A binder for this site on a probable chorismate pyruvate-lyase from Colwelliaceae faces a mixed chemical problem. Much of the surface is loop, where backbone groups that need hydrogen bonds lie beside greasy leucines and side chains of both charges. The binder is a nanobody, and both chains are numbered sequentially, without an antibody scheme. All structures and changes in binding described here are predictions, not measurements.

Target: MFELKQQFPIGLDVNWVSADNAPTLQRLNDWLLDPSSLTARLKQHCSDFKVQVLGQKIEGCQAHEANDKILLGEQVLVREVVLFCDDIPHVFARSLLPLRSLTGKQQALAHLGEQSLGQVLFNDPALRREVVEVAEIEPSLRVCELAAMLNLKVNHNLWGRRSLFFIEDKPLMVAEVFLPGARAYIQQEL

Starting nanobody: EVQLVESGGGLVQPGGSLRLSCAASDYENYINQVGWYRQAPGKGREFVAAINRDGISVYADSVKGRFTISRDNSKNTVYLQMNSLRAEDTAVYYCAALFRRRNREIYWGQGTQVTVSS

Structure prediction before any mutation:
């Protein structure tokens, strides 16, 4: 557990594409494009939900993560966590919170501790979700190395999504990668 | 080949104004975003301001209300209007750009010196 914190930041340098390019696998697609809280959905499928914080720091927004609302070089709070269900890692999440968005009531988002950012966001009635993008995760990325450190066998390409959220017109970005143990990859519907 | 050319630096007295420009040489690739950075002697490079294609702009707290970033898409140029200049604004100013077709790569200009001295 403490070894994971030494890996921070993992980063997520992927090529995000429109949700129209999501994979054709029905179960995976159902999880990737689910408009609801991923945290709430995970909790429905496990008895012991845990957030492991890898780290949190302020840095300049990098080119591969910049978009129309969170700009190149802008100071963002980066937060990385792993979501566990019954001691099995399911999701790696990387969030970018621009400092200009961490004002007023949203200042509390910098101090979440082991709370799920996704859960806190979905509990806010002012939440608006505009853009969902997807990416196939190349095996060479550090998130795949993280999966191996978590004793997960990476036998297939992983998938992630990135969502642009707004609270009171203040942008936030959350990216999530489904790790090899995630239910999104299970094909046992029969 | 994409090249960024900064201009407009110089020597100015405190309270004065300068206008910096960042122009791209490749007119087929419109600037998607421009960030301005500065580096004072003995210090690291610091973010100043950024603007995207749609005119959304962000500023460092140290320059809010004094600096204005703007763009002219027809000339593929971004401007930084610097008013009420102070000695602590003395630095080499760099533009960094993302182009529409090369959104993942940062292109840096060579820098332009701004000196605020009485």
């Amino acid at each position: 557990m403490f070894e994971l914190k030494q890996q921070f930041p993992i980063g997520l340098d992927v090529n995000w594409v429109s949700a129209d390019n999501a994979p054709t696998l029905q179960r995976l697609n159902d999880w990737l494009l689910d408009p609801s809280s991923l945290t709430a959905r995970l909790k429905q499928h496990c008895s012991d939900f845990k957030v492991q914080v890898l780290g949190q720091k302020i840095e300049g927004c990098q080119a591969h993560e910049a978009n129309d609302k969170i700009l190149l070089g802008e100071q963002v709070l980066v937060r990385e966590v792993v979501l566990f269900c019954d001691d099995i890692p399911h999701v790696f999440a990387r969030s970018l919170l621009p400092l200009r968005s961490l004002t007023g009531k949203q200042q509390a988002l910098a101090h979440l501790g082991e709370q799920s950012l996704g859960q806190v966001l979905f509990n806010d009635p002012a939440l608006r979700r505009e853009v969902v993008e997807v990416a196939e995760i190349e095996p060479s990325l550090r998130v795949c190395e993280l999966a191996a450190m978590l004793n997960l066998k990476v036998n297939h390409n992983l998938w992630g999504r990135r969502s642009l959220f707004f609270i009171e017109d203040k942008p936030l970005m959350v990216a999530e990668v489904f790790l090899p143990g995630a239910r999104a990859y299970i094909q046992q519907e029969l | 080949e994409v090249q960024l050319v900064e201009s407009g630096g110089g020597l100015v007295q405190p309270g004065g104004s300068l206008r910096l420009s960042c122009a791209a040489s490749d007119y087929e690739n419109y600037i998607n975003q421009v960030g301005w950075y500065r580096q004072a002697p003995g210090k690291g490079r610091e973010f100043v301001a950024a603007i995207n294609r749609d005119g959304i702009s962000v500023y460092a707290d140290s320059v809010k209300g004094r600096f204005t970033i703007s763009r002219d898409n027809s000339k593929n140029t971004v401007y930084l209007q610097m008013n009420s200049l102070r000695a602590e604004d003395t630095a080499v100013y760099y533009c960094a750009a993302l182009f529409r077709r090369r959104n993942r790569e940062i292109y840096w200009g060579q820098g332009t010196q701004v000196t605020v001295s009485s």

At the start, the binder's Gln33 hydrogen-bonds to the backbone of target Asn67 and Leu72, and its Asn52 to that of target Asp68. Both join binder Ala50 and Val58 around target Leu71. Binder Arg104 forms a salt bridge with target Asp13 and a hydrogen bond to the backbone of target Val14. Each round mutates the parent, meaning the best binder so far.

Q: What follows from mutating Ala97 to Asp and Arg104 to Leu, both in CDR3?

A: The calculation strongly disfavors the pair and finds no reliable pose. Leucine cannot make arginine's salt bridge or hydrogen bond. Ala97 has no steady target contact, so any harm from aspartate may be indirect.

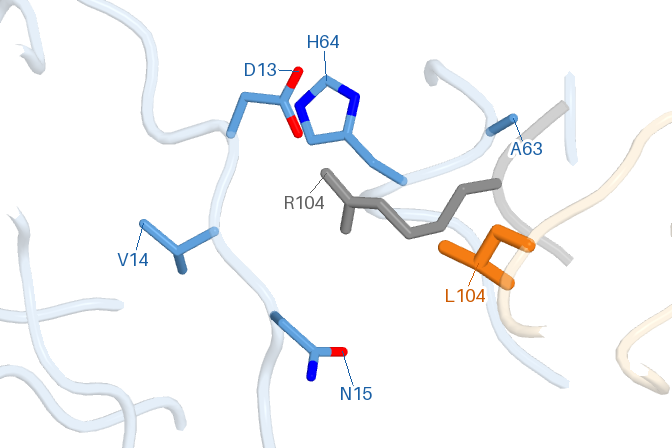
Arg104 to Leu near target Asp13 and Val14, with the old side chain gray, the new one orange and target residues blue. Each close-up shows one of several predicted models, with close polar atoms joined by dashes; the description keeps to bonds found in a majority of the models.

Q: How does the parent take Gln33 to Arg in CDR1, Asn52 to Tyr in CDR2 and Leu98 to Phe in CDR3?

A: The variant is heavily disfavored, and its placement is uncertain. Both amides that bond to the target backbone are replaced, as is the leucine resting on target Leu72. Three larger side chains may crowd the loop.

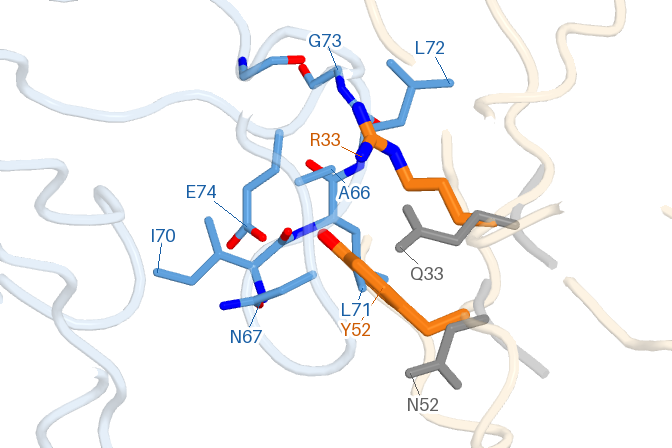
Gln33 to Arg and Asn52 to Tyr beside target Asn67, Leu71 and Leu72.

Q: What about Gln33 to Trp, Ala50 to Ile in CDR2, and Arg104 to Met?

A: These are disfavored by a wide margin, with no trustworthy complex. Positions 33 and 50 both adjoin target Leu71 and may lack room to grow, while methionine offers target Asp13 no charge.

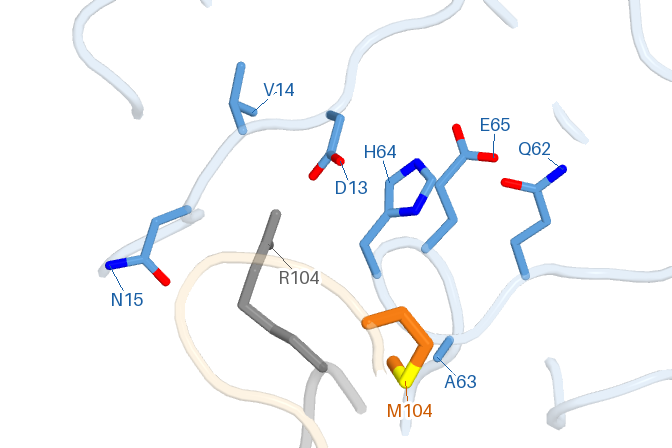
Arg104 to Met near target Asp13, Val14 and Asn15.

Q: Suppose Gln33 goes to Asn and Arg104 to Trp?

A: The calculation rates this about level with the parent, which stays. The pose shifts. Trp104 gives up arginine's partners, lies against target Asn67 and Asp68, and hydrogen-bonds to target Glu133. Binder Asp54, previously near the like charge of target Asp68, now pairs with target Lys69.

The shorter Asn33 keeps the backbone bond to target Asn67 but loses the one to Leu72, and binder Leu98 also leaves that leucine. Gains and losses plausibly cancel.

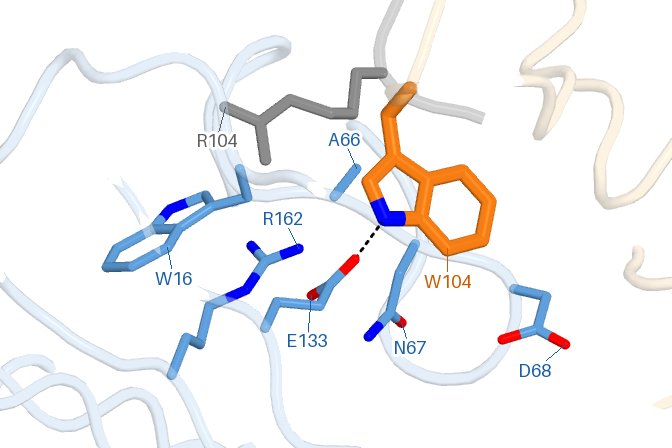
Arg104 to Trp among target Asn67, Asp68 and Glu133.

Q: What results from Asp54 to Glu and Val58 to Lys in CDR2, with Arg104 to Ile?

A: The set is sharply disfavored, and no dependable pose emerges. Val58 touches target Leu71, Glu74 and Arg100, so lysine could bring a positive charge near a leucine and an arginine. Glu54 retains the negative charge, and Ile104 cannot form a salt bridge.

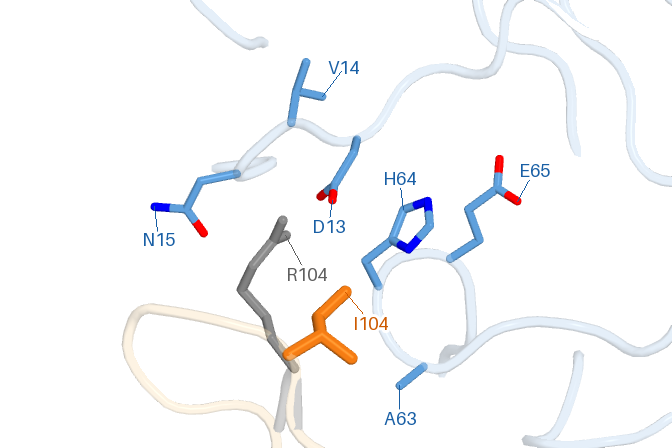
Arg104 to Ile near target Asp13 and Val14.

Q: How do Asp54 to Ser and Ile56 to Arg fare in CDR2?

A: They are plainly disfavored. Serine removes the like charge near target Asp68 but makes no steady contact. Ile56 only grazes the target, whereas Arg56 sits close to the target's Arg100, so one repulsion seems to replace another. Binder Val58 also loses touch with that target arginine, and framework Phe47 with target Glu74.

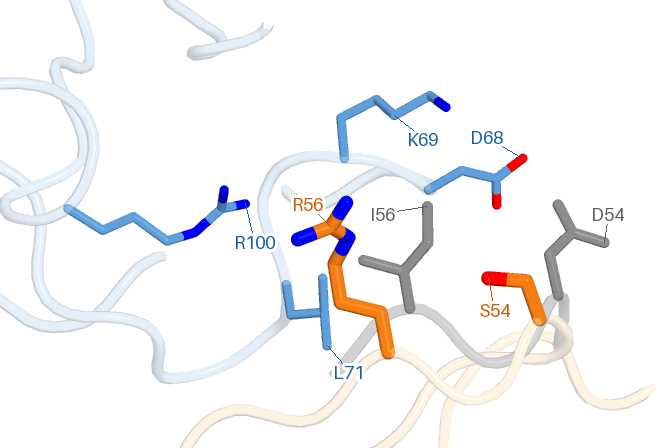
Ile56 to Arg and Asp54 to Ser with target Asp68, Lys69 and Arg100.

Q: And Val58 to Asp, combined with Leu98 to Ile and Asn103 to Met in CDR3?

A: The calculation strongly disfavors this and cannot place the binder with confidence. Aspartate puts a charge where valine meets target Leu71 and the acidic Glu74. Isoleucine's branching may fit target Leu72 differently, while Asn103 has little contact to lose.

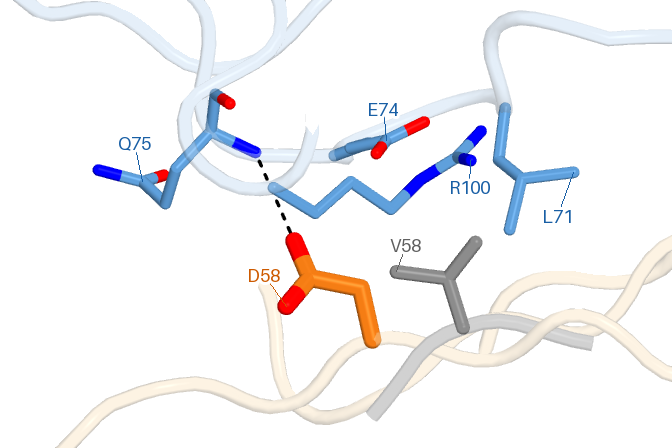
Val58 to Asp beside target Leu71, Glu74 and Arg100.

Q: What happens with Leu98 to Asn and Arg104 to Tyr?

A: This pair is greatly disfavored, leaving the pose unresolved. A polar amide replaces the hydrophobic partner of target Leu72, and tyrosine cannot pair charges with target Asp13. Either could be responsible.

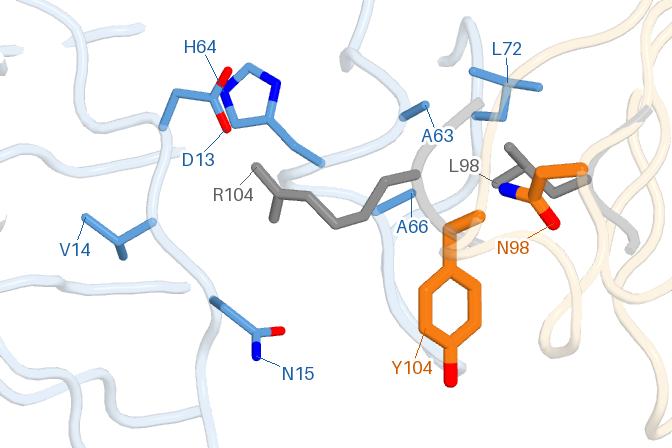
Arg104 to Tyr and Leu98 to Asn near target Asp13, Ala66 and Leu72.

Q: Where do Ala50 to Gly, Ile56 to Val and Arg104 to Lys lead?

A: They are clearly disfavored. Lys104 preserves both of arginine's interactions and adds contacts with target Asn15 and His64, and Val56 stays peripheral. Gly50, however, scarcely reaches target Leu71. The missing methyl group and glycine's flexibility are plausible costs, though neither is isolated.

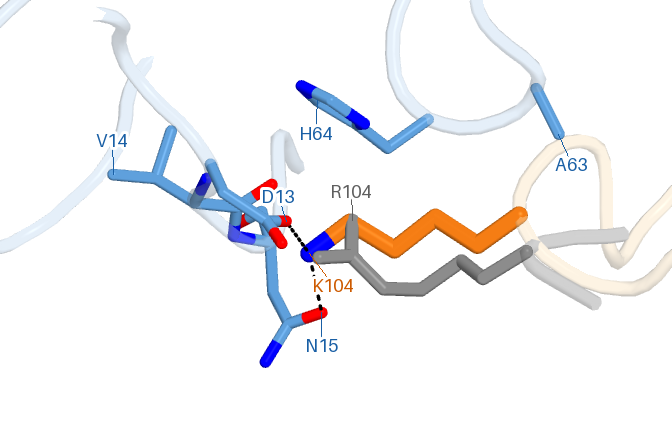
Arg104 to Lys with target Asp13, Val14, Asn15 and His64.

Q: What is the effect of Asp54 to Tyr with Leu98 to Glu?

A: The variant is severely disfavored and has no convincing pose. Tyrosine removes the charge near target Asp68 but adds bulk. Glutamate puts a carboxylate where leucine meets target Leu72, and shielding that charge from water would probably be costly.

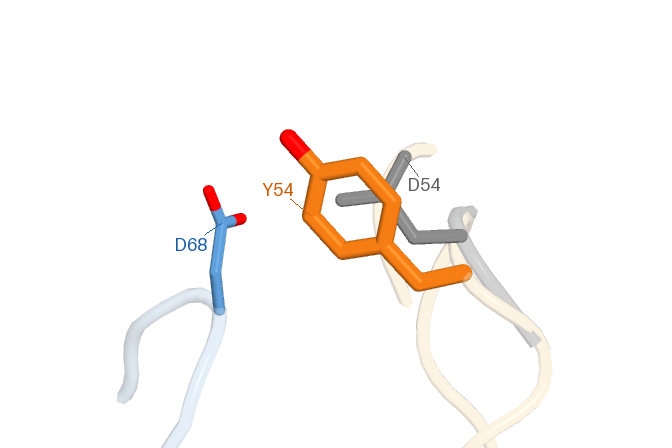
Asp54 to Tyr beside target Asp68.

Q: How about Ala50 to Trp and Ile51 to Asp in CDR2, plus Arg104 to Ile?

A: The calculation heavily disfavors them, without settling on a complex. Tryptophan may not fit where alanine meets target Leu71, and Ile104 forfeits arginine's polar bonds. Ile51 hardly touches the target, but a charge there could disturb the nanobody's own packing.

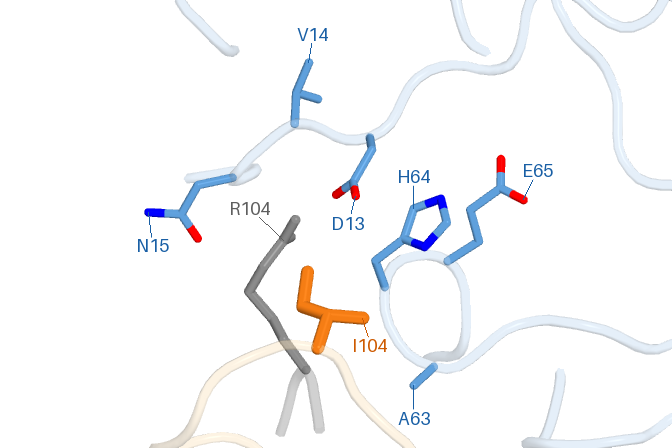
Arg104 to Ile alongside target Asp13, Val14 and Asn15.

Q: What comes of Val34 to Phe in CDR1 and Asn52 to Arg?

A: The pair is strongly disfavored, with the binder's position in doubt. Arginine might seem to suit target Asp68, but Asn52 bonds to that residue's backbone, a job that probably needs a short side chain. Val34 has no steady target contact, so its role is unexplained.

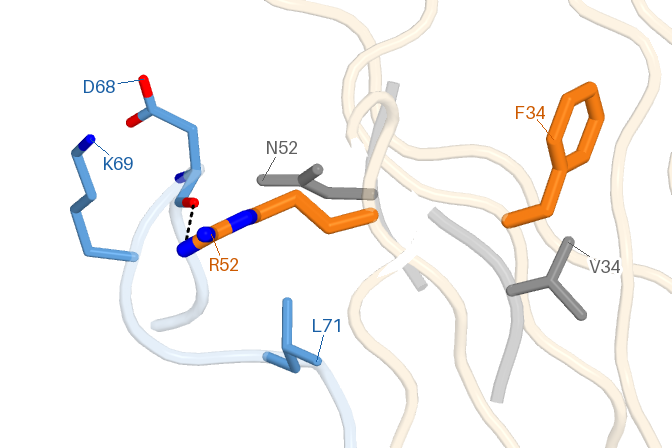
Asn52 to Arg and Val34 to Phe near target Asp68, Lys69 and Leu71.

Q: Consider Ile51 to His, Asp54 to Arg and Leu98 to Asp. What changes?

A: Predicted binding is sharply disfavored, and no credible pose remains. Arg54 could in principle attract target Asp68, but it arrives with a charge at the hydrophobic contact with target Leu72 and a polar ring at position 51. Their effects cannot be separated.

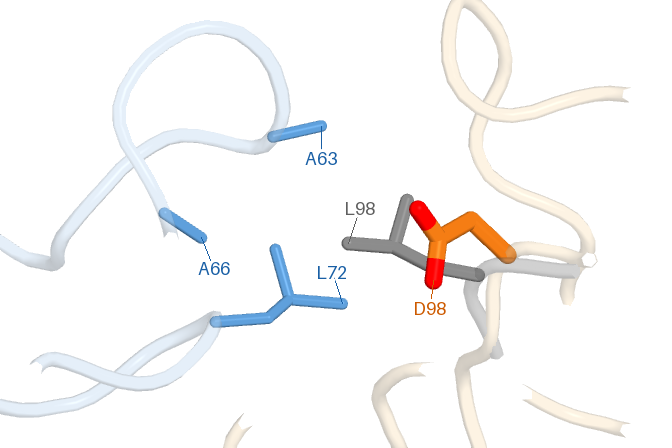
Leu98 to Asp near target Ala63, Ala66 and Leu72.

Q: What do Asn52 to Gln, Asn103 to Arg and Arg104 to Lys produce?

A: They are disfavored by a large margin, with no secure placement. Lys104 holds arginine's contacts in an earlier round, and Asn103 only brushes target Ala63. Suspicion therefore falls on Gln52, whose extra carbon could misplace the amide that bonds to target Asp68.

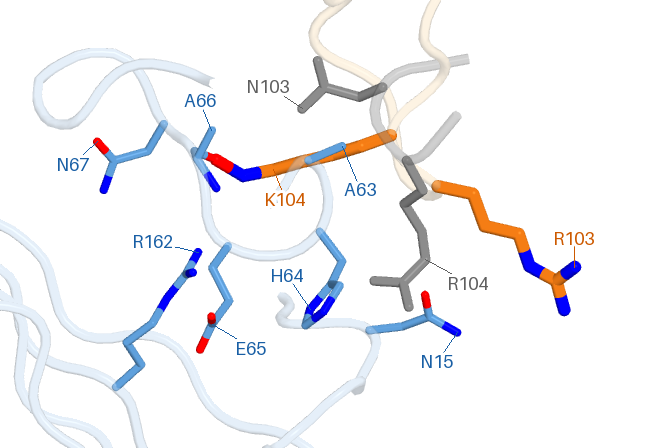
Arg104 to Lys and Asn103 to Arg near target Asn15, Ala63 and His64.

Q: How does the binder respond to Ala50 to Lys, Val58 to Asn and Arg104 to Ser?

A: The calculation greatly disfavors the trio and yields no reliable arrangement. Two nonpolar neighbors of target Leu71 become charged or polar, and serine is probably too short to reach arginine's partners.

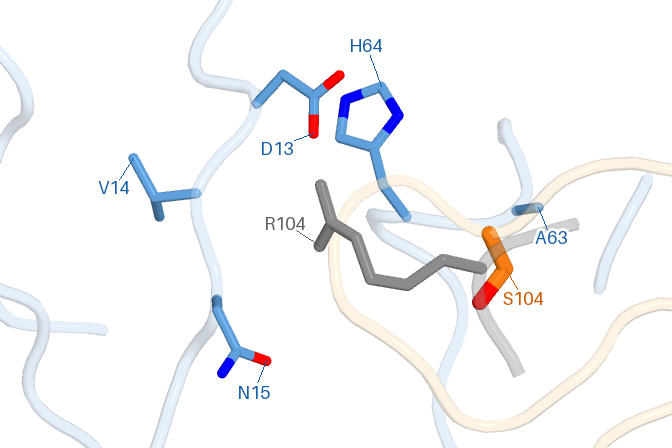
Arg104 to Ser near target Asp13 and Val14.

Q: What about Asp54 to Glu, Asn103 to Arg and Arg104 to Trp?

A: The combination is clearly favored and becomes the parent. The pose shifts, and Trp104 again leaves arginine's partners to lie on target Asn67 and Asp68 and hydrogen-bond to Glu133. Its indole suits this spot by offering both a flat face and a donor. Glu54 forms a salt bridge with target Lys69 in place of the like-charge encounter with Asp68, and Arg103 hydrogen-bonds to target Asn15.

Binder Asn32 gains a hydrogen bond to target Asp68, and Gln33 one to the backbone of target Ile70, although binder Ala50 slips off target Leu71. Each mutation has already appeared in a variant that was not favored, so the benefit seems to depend on context, perhaps including the retained Gln33.

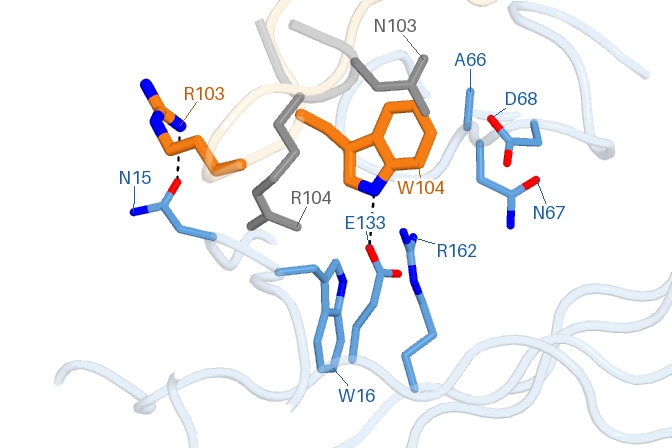
Arg104 to Trp and Asn103 to Arg with target Asn15, Asn67, Asp68 and Glu133.

Q: What follows from Asn32 to Ser in CDR1 and Gly55 to Leu in CDR2?

A: The calculation clearly favors the pair, and both carry forward. Serine keeps the hydrogen bond to target Asp68 with a smaller side chain, and binder Leu98 gains contact with target Asn67. Neither glycine nor leucine at 55 touches the target steadily, so the contacts explain little of the improvement.

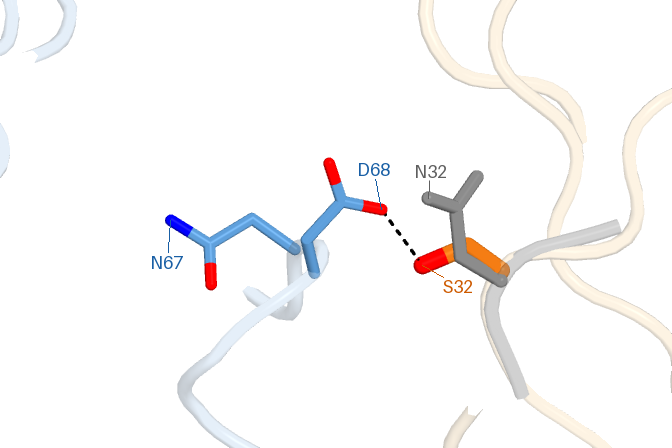
Asn32 to Ser beside target Asn67 and Asp68.

Q: What happens with Gln33 to Tyr, Ile51 to Val and Arg103 to Tyr?

A: The variant is strongly disfavored, its pose is uncertain, and the parent stands. Gln33 bonds to the backbone of target Asn67, Ile70 and Leu72, which a tyrosine ring is unlikely to reproduce. Position 51 is marginal to the interface, while replacing Arg103 alters the contact with target Asn15.

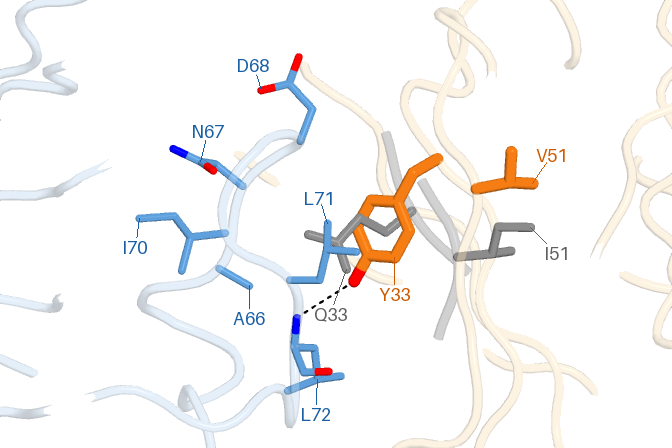
Gln33 to Tyr and Ile51 to Val near target Asn67, Ile70, Leu71 and Leu72.

The best design carries Asn32 to Ser, Asp54 to Glu, Gly55 to Leu, Asn103 to Arg and Arg104 to Trp. The calculation favors it greatly over the start and is confident of its interface.

Final nanobody: EVQLVESGGGLVQPGGSLRLSCAASDYENYISQVGWYRQAPGKGREFVAAINRELISVYADSVKGRFTISRDNSKNTVYLQMNSLRAEDTAVYYCAALFRRRRWEIYWGQGTQVTVSS

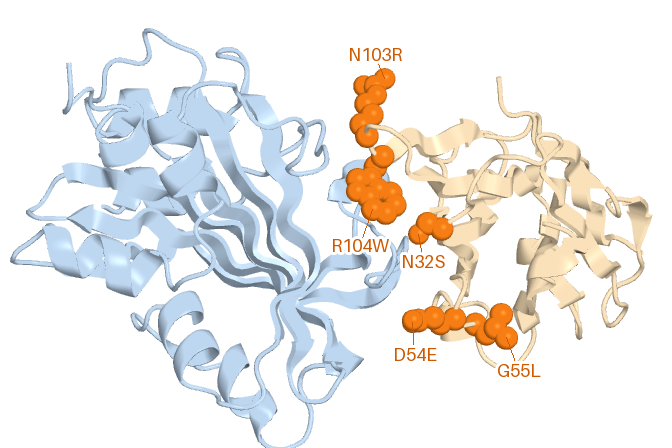
The final complex, with the target pale blue, the binder pale orange and the side chains that differ from the start as orange spheres.

For this target, the predictions favor a binder that grips the loop from Asn67 to Leu72 by both backbone and side chains. The binder's Gln33 and Asn52 supply amides for the backbone. Its Phe47, Ala50, Val58 and Leu98 supply nonpolar surface for target Ala66, Leu71 and Leu72.

Around that center, the favored binder has a small hydrogen-bonding residue at 32 for target Asp68, an acid at 54 for target Lys69, and arginine at 103 against target Asn15. Its Trp104 covers target Asn67 and Asp68 and bonds to target Glu133, which also forms a salt bridge with the binder's own Arg100.

The predictions argue against larger side chains at binder positions 33, 50 and 52, charged or polar ones at 50, 58 and 98, aliphatic ones at 104, and a positive charge near the target's Arg100. Every round combines mutations, so these cautions are inferences from the pattern.